# Editing an antibody Fv against a TOBE domain protein

The starting design was an antibody Fv modelled against a TOBE domain-containing protein from Aggregatibacter actinomycetemcomitans, possibly just one domain of it.

Target sequence: MFNFIGLSNQLNVNLSAQGVTIDHCEGVFNIQPMPPAELLVQGKALLASRPSEIEFVNQGGIPGIVKRRSYLGEVIDYSVHIGDQELRVQKGRRDPLLNEGESCQIQFTKLHWYPAE

Starting heavy and light chains: VH: QVQLVQSGAEVKKPGASVKVSCRASGYTYGNNKISWVRQAPGQGLEWMGWIGRITGHPDYSQKLQGRVTMTTDTSTNTVYMELRTLQSDDTAVYYCARLIRWIDEDENLRSSFVWGQGTTVTVSS VL: DVVMTQSPLSLPVTLGQPASISCRSSQSLLLAYGINYLNWFQQGPGQSPRRLIYKGSDRDSGVPDRFSGSGSGTDFTLKISRVEAEDVGVYYCMQNLQKPLTFGGGTKVEIK

Structure prediction before any mutation:
Amino acid sequence: MFNFIGLSNQLNVNLSAQGVTIDHCEGVFNIQPMPPAELLVQGKALLASRPSEIEFVNQGGIPGIVKRRSYLGEVIDYSVHIGDQELRVQKGRRDPLLNEGESCQIQFTKLHWYPAE
Amino acid sequence: QVQLVQSGAEVKKPGASVKVSCRASGYTYGNNKISWVRQAPGQGLEWMGWIGRITGHPDYSQKLQGRVTMTTDTSTNTVYMELRTLQSDDTAVYYCARLIRWIDEDENLRSSFVWGQGTTVTVSS
Amino acid sequence: DVVMTQSPLSLPVTLGQPASISCRSSQSLLLAYGINYLNWFQQGPGQSPRRLIYKGSDRDSGVPDRFSGSGSGTDFTLKISRVEAEDVGVYYCMQNLQKPLTFGGGTKVEIK
Repeated sequence: MFNFIGLSNQLNVNLSAQGVTIDHCEGVFNIQPMPPAELLVQGKALLASRPSEIEFVNQGGIPGIVKRRSYLGEVIDYSVHIGDQELRVQKGRRDPLLNEGESCQIQFTKLHWYPAE
Repeated sequence: QVQLVQSGAEVKKPGASVKVSCRASGYTYGNNKISWVRQAPGQGLEWMGWIGRITGHPDYSQKLQGRVTMTTDTSTNTVYMELRTLQSDDTAVYYCARLIRWIDEDENLRSSFVWGQGTTVTVSS
Repeated sequence: DVVMTQSPLSLPVTLGQPASISCRSSQSLLLAYGINYLNWFQQGPGQSPRRLIYKGSDRDSGVPDRFSGSGSGTDFTLKISRVEAEDVGVYYCMQNLQKPLTFGGGTKVEIK
């Protein structure tokens, strides 16, 4: 099914020997799979992931805040703010429900790396 | 297709203020920085600053620091630029602009830099 | 502030012929990872600007391949391999290495 809000999430990140960082977001993250070596040289990258390819986790994730929750038929669509960026996360009605304003952590189950600008 | 639609032309007297809006239609995830650039008649382009749409954190050019305020309204997908204490040399076309990126059907990253249509501000006595 | 200097100021061209625009920065735009923080914009008569080139040589989406950027550090060139009628307008370089972001003075391209 086509994602009616957009094709993929896009997260700008910084890359270093210590891991991944995100502007205005606390922490250094170990994101798998690792970016291609070509992107590590640039020190920045774009991470793309579909809303259904993101999980809420209890620890070890990227911190964010749930800003909006929308019911889209069989799925719940979350707007999650990570630093000064926004991602959409789509979960089923059987998954644990998160409330607007709630702190969360996310991990990607599938992602793609692209060059930064 | 992402478009930036700005508020209409304004005529102001010296000492007044102007507030220009910039509303995005269409949306790509991730990049939320909106830049403001102005162009005086017959002149080149001058960067005024940018604002993060999500955090509302602005960075202003030092030349305009103290006279400019940029704000956001995420509920309407709109950013605002207010310029105070207008002088005749503030007469210009004011543009908002943003980077957009998307992943096409072939999984190729595409990039474009989108500008609003411009807002003419005329400051005259 | 980084000063961006363009030449020529005016560039009359014949349709189908090449055109070349120079941009020089007062300091290097090349950062440690080999990235030049230099952009080229095109502004047609009565139009908003549009970006043609970023990172010194990368084309924006939808920009025809007759436009190319080259150069590094402090000296950059925009080339149009075969000028078309739609290419008339003013071209600006811009650096985004440091704030304030600064533009060149512009080069007006017009058909003879």

Numbering runs sequentially along each chain, and antibody residues are always marked heavy or light. Nothing was measured in a lab: every structure and every effect below was computed.

CDR-H3 lay across the target's strands. Heavy R101 hydrogen bonded to target Q10 and N12, heavy I103 and L109 packed against target Y114, and heavy E107 bonded to that tyrosine through its backbone. In CDR-H2, heavy R53 formed a salt bridge with target E86, while heavy I54 and T55 rested on target D84. In CDR-H1, heavy Y29 leaned on target N9 and R88.

Both chains gathered around the target's last residue, E117, which met heavy L99 and S111, light Y54 and K55, and a salt bridge from light R51. CDR-L1 reached the target helix at V41 and Q42.

## 1. Light Y33R

With light Y33R in CDR-L1, the variant was expected to bind about as well as the starting design. The tyrosine had packed on target V41 and Q42, whereas arginine kept only V41. Elsewhere, heavy Y27 and Y29 picked up target L7. Arginine's hydrocarbon stem can cover a small hydrophobic residue, which may be why the ring was dispensable. The edit was not kept.

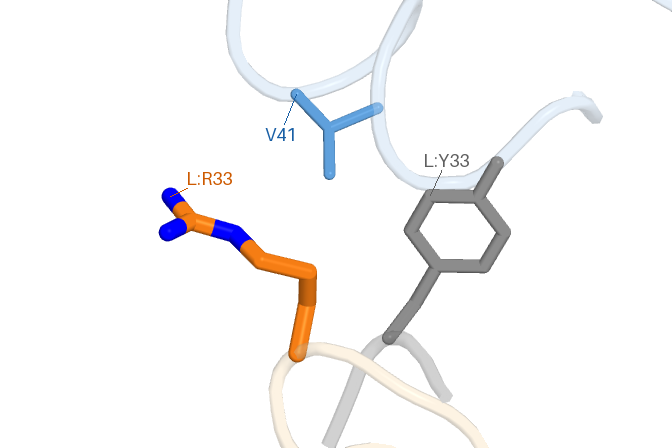
Light Y33R beside target V41, with the old binder laid onto the new pose, the old side chain gray, the new one orange and the target's residues blue. Dashes in these pictures mark polar contacts in a single prediction; the discussion ignores those that don't recur across predictions.

## 2. Heavy L99F

Heavy L99F, at the base of CDR-H3, was expected to make a weaker binder. Leucine had packed against target E117, but with phenylalanine the complex could not be placed reliably, so there were no new contacts to read. A larger, rigid ring may fit poorly where both chains crowd around the target's tail. Leucine stayed.

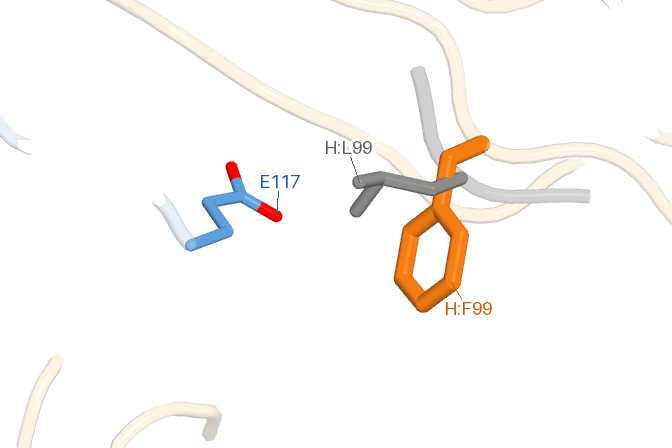
Heavy L99F, shown with target E117.

## 3. Heavy T28R + heavy L99E

The variant combining heavy T28R in CDR-H1 with heavy L99E in CDR-H3 was expected to be a weaker binder than the start. The threonine had made no consistent contact, the leucine had rested on target E117, and the variant's binding position was too uncertain to interpret. Glutamate beside target E117 could bring charge repulsion, but the arginine might also have contributed. Neither edit was carried forward.

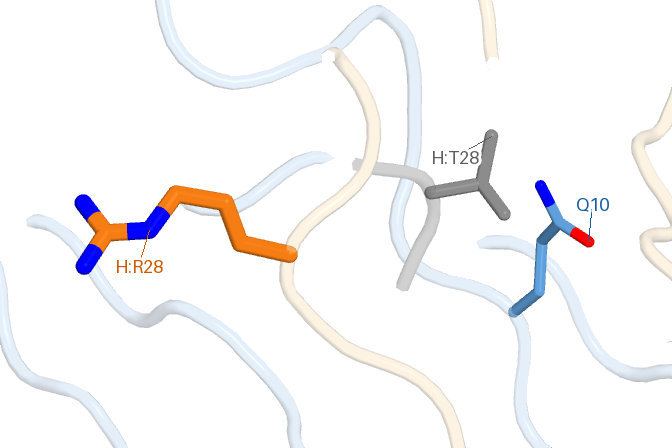
Heavy T28R near target Q10, with the variant laid onto the earlier design's pose.

## 4. Heavy T55K + light Y54F

Heavy T55K in CDR-H2, together with light Y54F in the framework, was expected to give a much stronger binder. The threonine had packed on target D84, and the lysine only grazed it. The phenylalanine sat on target E117 just as the tyrosine had.

The larger change was a shift in the whole pose. Heavy Y27 reached target L7, and heavy N31 gained a hydrogen bond to the backbone of target Q10 and packing on target Q85. A positive charge plausibly suits the acidic patch of target D84 and E86, although the lysine formed no salt bridge. This variant alone could not divide the credit between its edits. It became the working design.

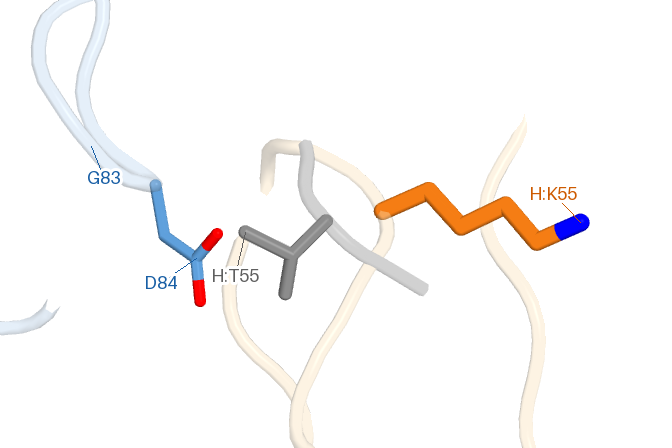
Heavy T55K beside target G83 and D84.

## 5. Heavy L99K

A weaker binder than the working design was expected from heavy L99K in CDR-H3. The lysine preserved leucine's packing on target E117 and added a salt bridge to it, while light Y33 lost a contact with target E38.

An extra salt bridge need not be a net gain. Shielding a charge from water has a cost, and light R51 had offered this glutamate a partner from the start. With phenylalanine also faring worse, as did the pair containing glutamate, the likeliest reading is that this position suits a medium-sized aliphatic side chain. The edit was dropped.

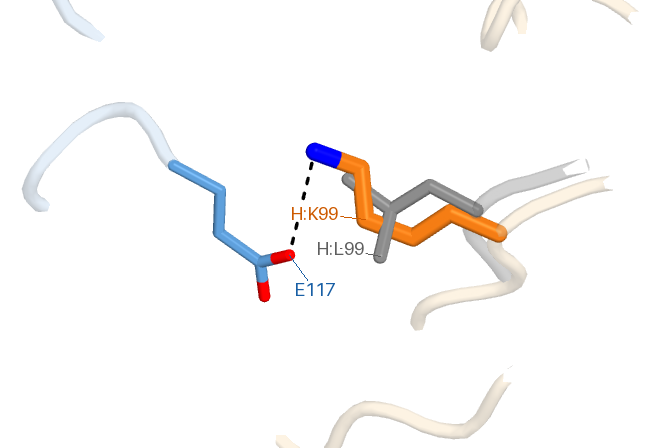
Heavy L99K beside target E117.

## 6. Light I35D

Light I35D, in CDR-L1, left expected binding about the same. In the working design the isoleucine only brushed target Q42, and aspartate did likewise. Heavy H57 lost its hydrogen bond to target H24, and light Y33 lost its packing on target E38, at no evident cost. Tolerance of a hydrophobic-to-charged swap suggests an exposed position at the rim. The working design kept isoleucine.

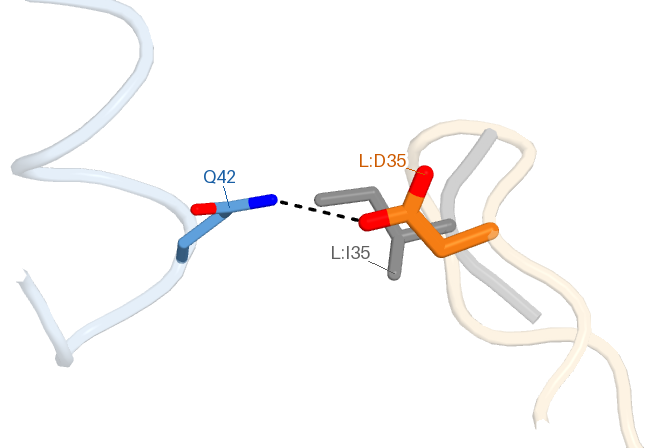
Light I35D near target Q42.

## 7. Light I35V

The light I35V variant was expected to be neither a stronger nor a weaker binder. One carbon shorter, valine gave up even the faint touch on target Q42, and the same contacts to target H24 and E38 disappeared as with aspartate. This CDR-L1 side chain seemed to contribute little, and the edit was not adopted.

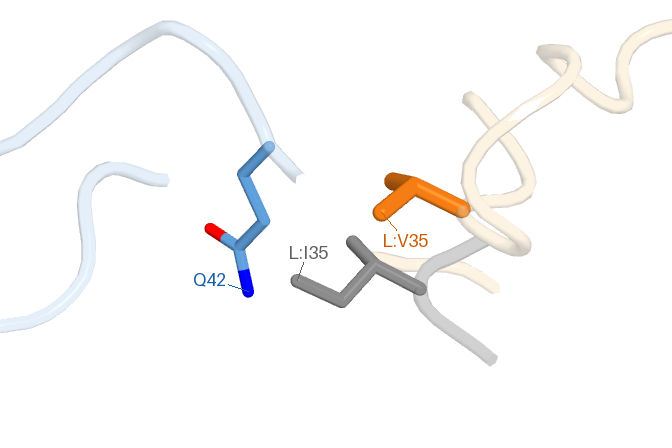
Light I35V, shown with target Q42.

## 8. Heavy H57N + light A32F

Pairing heavy H57N in CDR-H2 with light A32F in CDR-L1 was expected to produce a much weaker binder. The histidine had packed on target H24 and hydrogen bonded to both target H24 and D84. Asparagine retained only the bond to target H24.

Other contacts grew. The phenylalanine packed on target V41 and Q42, which alanine had scarcely reached. Heavy I54 and K55 made backbone hydrogen bonds to target D84, and heavy K55 packed on target G83. Losing the histidine's link across the two target residues may have outweighed these additions, or the new ring may have strained the fit. The edits were not tested apart, and both were discarded.

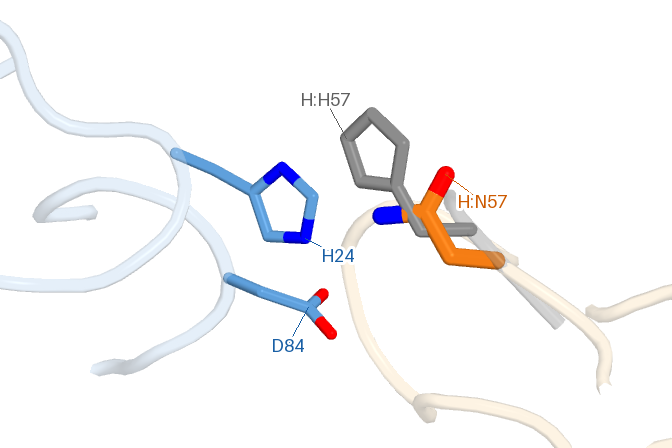
Heavy H57N beside target H24 and D84.

## 9. Heavy Y29F

Expected binding held steady with heavy Y29F in CDR-H1. Tyrosine had packed on target S8 and N9, whereas phenylalanine lay against target L7, S8, P51 and R88. The hydroxyl had made no hydrogen bond to the target, so either ring could plausibly do the packing here. The wider spread of contacts brought no advantage, and tyrosine remained.

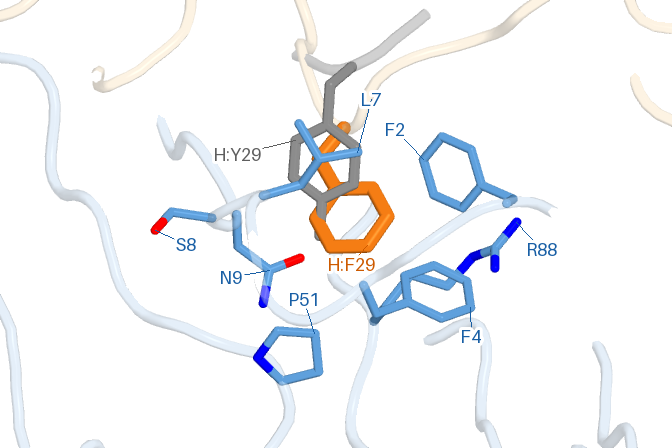
Heavy Y29F among target F2, F4, L7, S8, N9, P51 and R88.

## 10. Light F54K

After light F54K in the framework, the variant was expected to be a comparable binder. The ring had packed on target E117, but lysine hardly reached it and formed no salt bridge, despite the opposite charge. Light K55 also lost its packing on target E117. Light Y33 traded target V41 for L39 and P115, and light I35 also met target P115. This side of the interface appeared able to rearrange without much consequence. The edit was set aside.

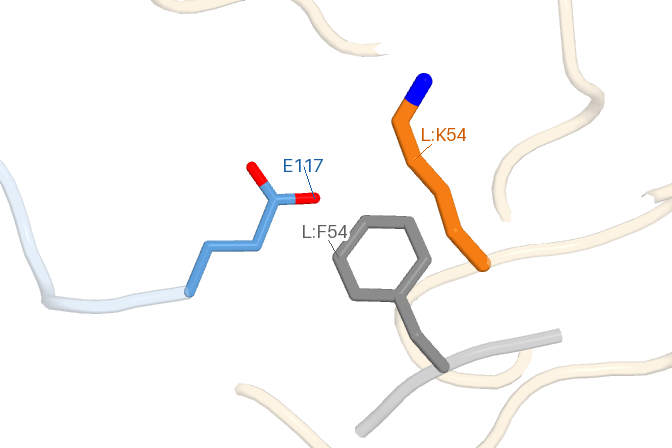
Light F54K near target E117.

## 11. Heavy W102V

Heavy W102V, in CDR-H3, was expected to yield a stronger binder. Tryptophan had made only glancing contact with target Q10, and valine was similarly light on target G6 and Q10. The new interactions appeared further along the loop, where heavy E107 packed on target H112 and hydrogen bonded to it.

The large ring had been doing little at the interface. Replacing it with a compact, beta-branched residue may have let the loop settle better, though the contacts did not establish that. The edit joined the working design.

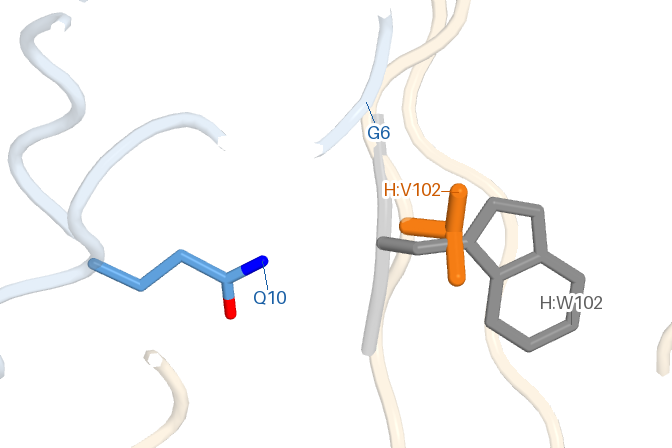
Heavy W102V near target G6 and Q10.

## 12. Heavy K55D

With heavy K55D in CDR-H2, the design was expected to be a weaker binder. Lysine by now packed on target D84. Aspartate did too, but brought a negative charge close to the target's own. Nearby, heavy H57 lost its packing on target H24 and its hydrogen bond to target D84.

Repulsion is a reasonable inference, and it fits the series: lysine was part of a large gain over neutral threonine, and aspartate fell behind lysine. The lysine was retained.

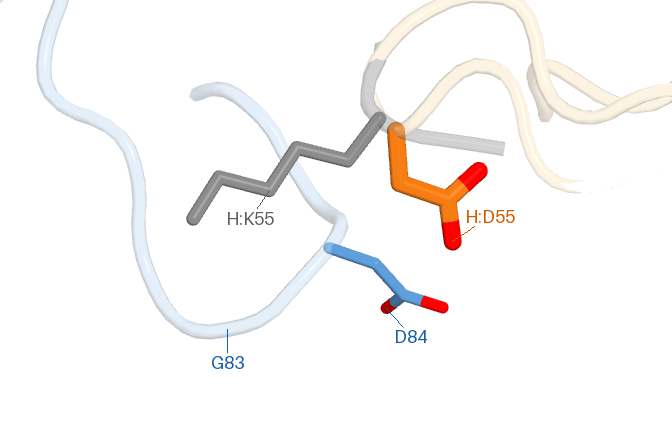
Heavy K55D beside target G83 and D84.

## 13. Light Y33W

Light Y33W in CDR-L1 made no real difference to expected binding. Tyrosine had packed on target E38, V41 and Q42. Tryptophan kept the latter two and added a hydrogen bond to the backbone of target V41, while heavy I103 gained packing on target Q10. Since arginine had also been neutral here, the position seemed to accept quite different large side chains. The working design was unchanged.

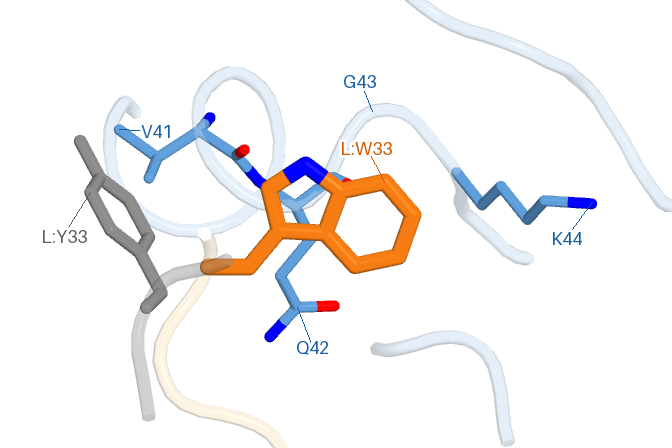
Light Y33W near target V41, Q42, G43 and K44, with the old binder laid onto the new pose.

## 14. Heavy G26A

A stronger binder was expected from heavy G26A in CDR-H1. Glycine had no lasting contact with the target, whereas alanine packed on target N3 and I5. Next door, heavy Y27 gained backbone-to-backbone hydrogen bonds with target N3 and I5, plus packing on target F4. Heavy E107 lost its hydrogen bond to target H112.

Alanine adds a methyl group and restricts the backbone. Both may have helped CDR-H1 pair, like a short strand, with the target's N-terminal segment. The edit was carried into the working design.

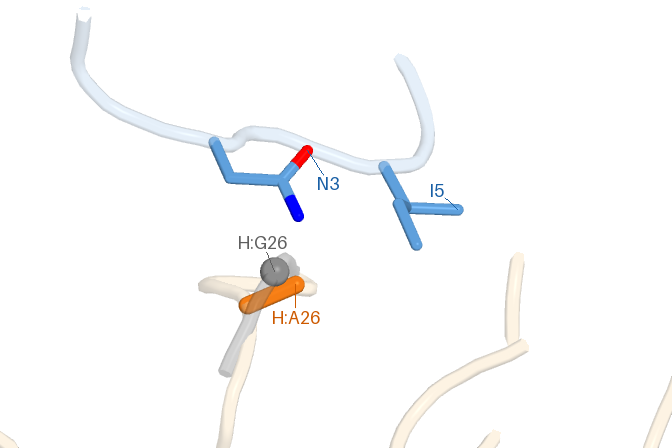
Heavy G26A beside target N3 and I5.

## 15. Light F54Y

Restoring the framework tyrosine with light F54Y was expected to leave binding essentially unchanged. Both rings packed on target E117, so the hydroxyl appeared unimportant. This points toward heavy T55K as the source of the gain in variant 4, although the reversal was made in a later background. Phenylalanine stayed.

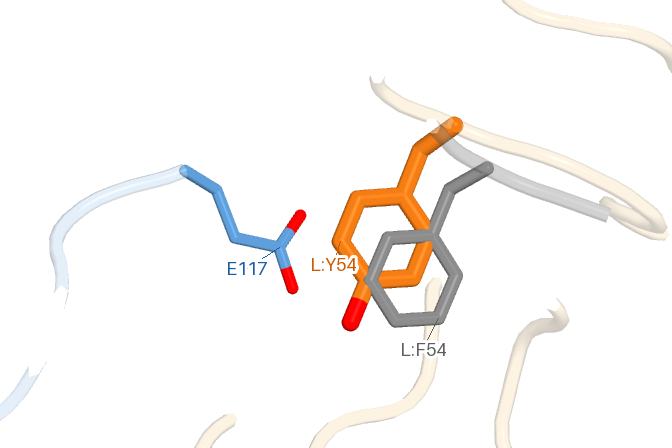
Light F54Y beside target E117.

## The final design and what the target wants

The best design was variant 14, carrying heavy G26A + heavy T55K + heavy W102V + light Y54F. It was expected to be a much stronger binder than the start, and its interface was predicted with confidence.

Final heavy and light chains: VH: QVQLVQSGAEVKKPGASVKVSCRASAYTYGNNKISWVRQAPGQGLEWMGWIGRIKGHPDYSQKLQGRVTMTTDTSTNTVYMELRTLQSDDTAVYYCARLIRVIDEDENLRSSFVWGQGTTVTVSS VL: DVVMTQSPLSLPVTLGQPASISCRSSQSLLLAYGINYLNWFQQGPGQSPRRLIFKGSDRDSGVPDRFSGSGSGTDFTLKISRVEAEDVGVYYCMQNLQKPLTFGGGTKVEIK

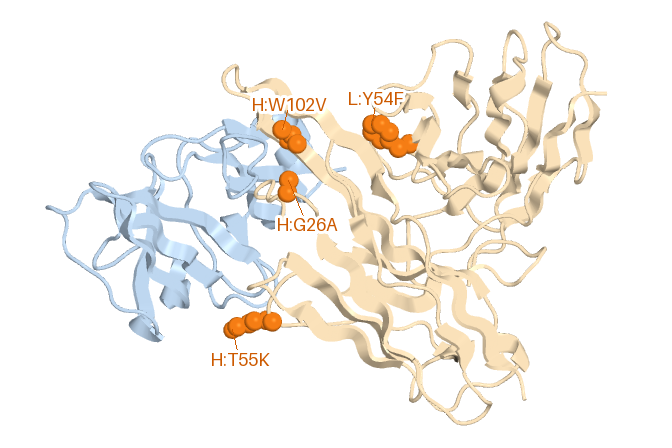
The whole final complex, with the target pale blue, the binder pale orange and the side chains that differ from the start as orange spheres.

The predictions favored a heavy chain that holds the target's N-terminal segment through backbone pairing and hydrophobic packing. That meant alanine over glycine at heavy 26, with heavy Y27 pairing alongside, and either tested ring at heavy 29. Valine was preferred to tryptophan at heavy 102, where it ended up against target I5. Heavy R101, I103, E107 and L109 linked CDR-H3 to target L7, Q10, R50 and Y114, though their side chains were never varied.

Near target D84 and E86, the predictions favored positive charge: heavy R53 kept its salt bridge, and lysine beat aspartate at heavy 55 even without a firm final contact. Heavy H57 looked worth keeping, although it was only replaced alongside another edit. At target E117, they favored leucine at heavy 99, with light R51 supplying the countercharge. Light 33, 35 and 54 tolerated every single edit tried and gained from none.

The changes to avoid, on these predictions, were an acid at heavy 55, an aromatic or charged residue at heavy 99, and the pair heavy H57N + light A32F.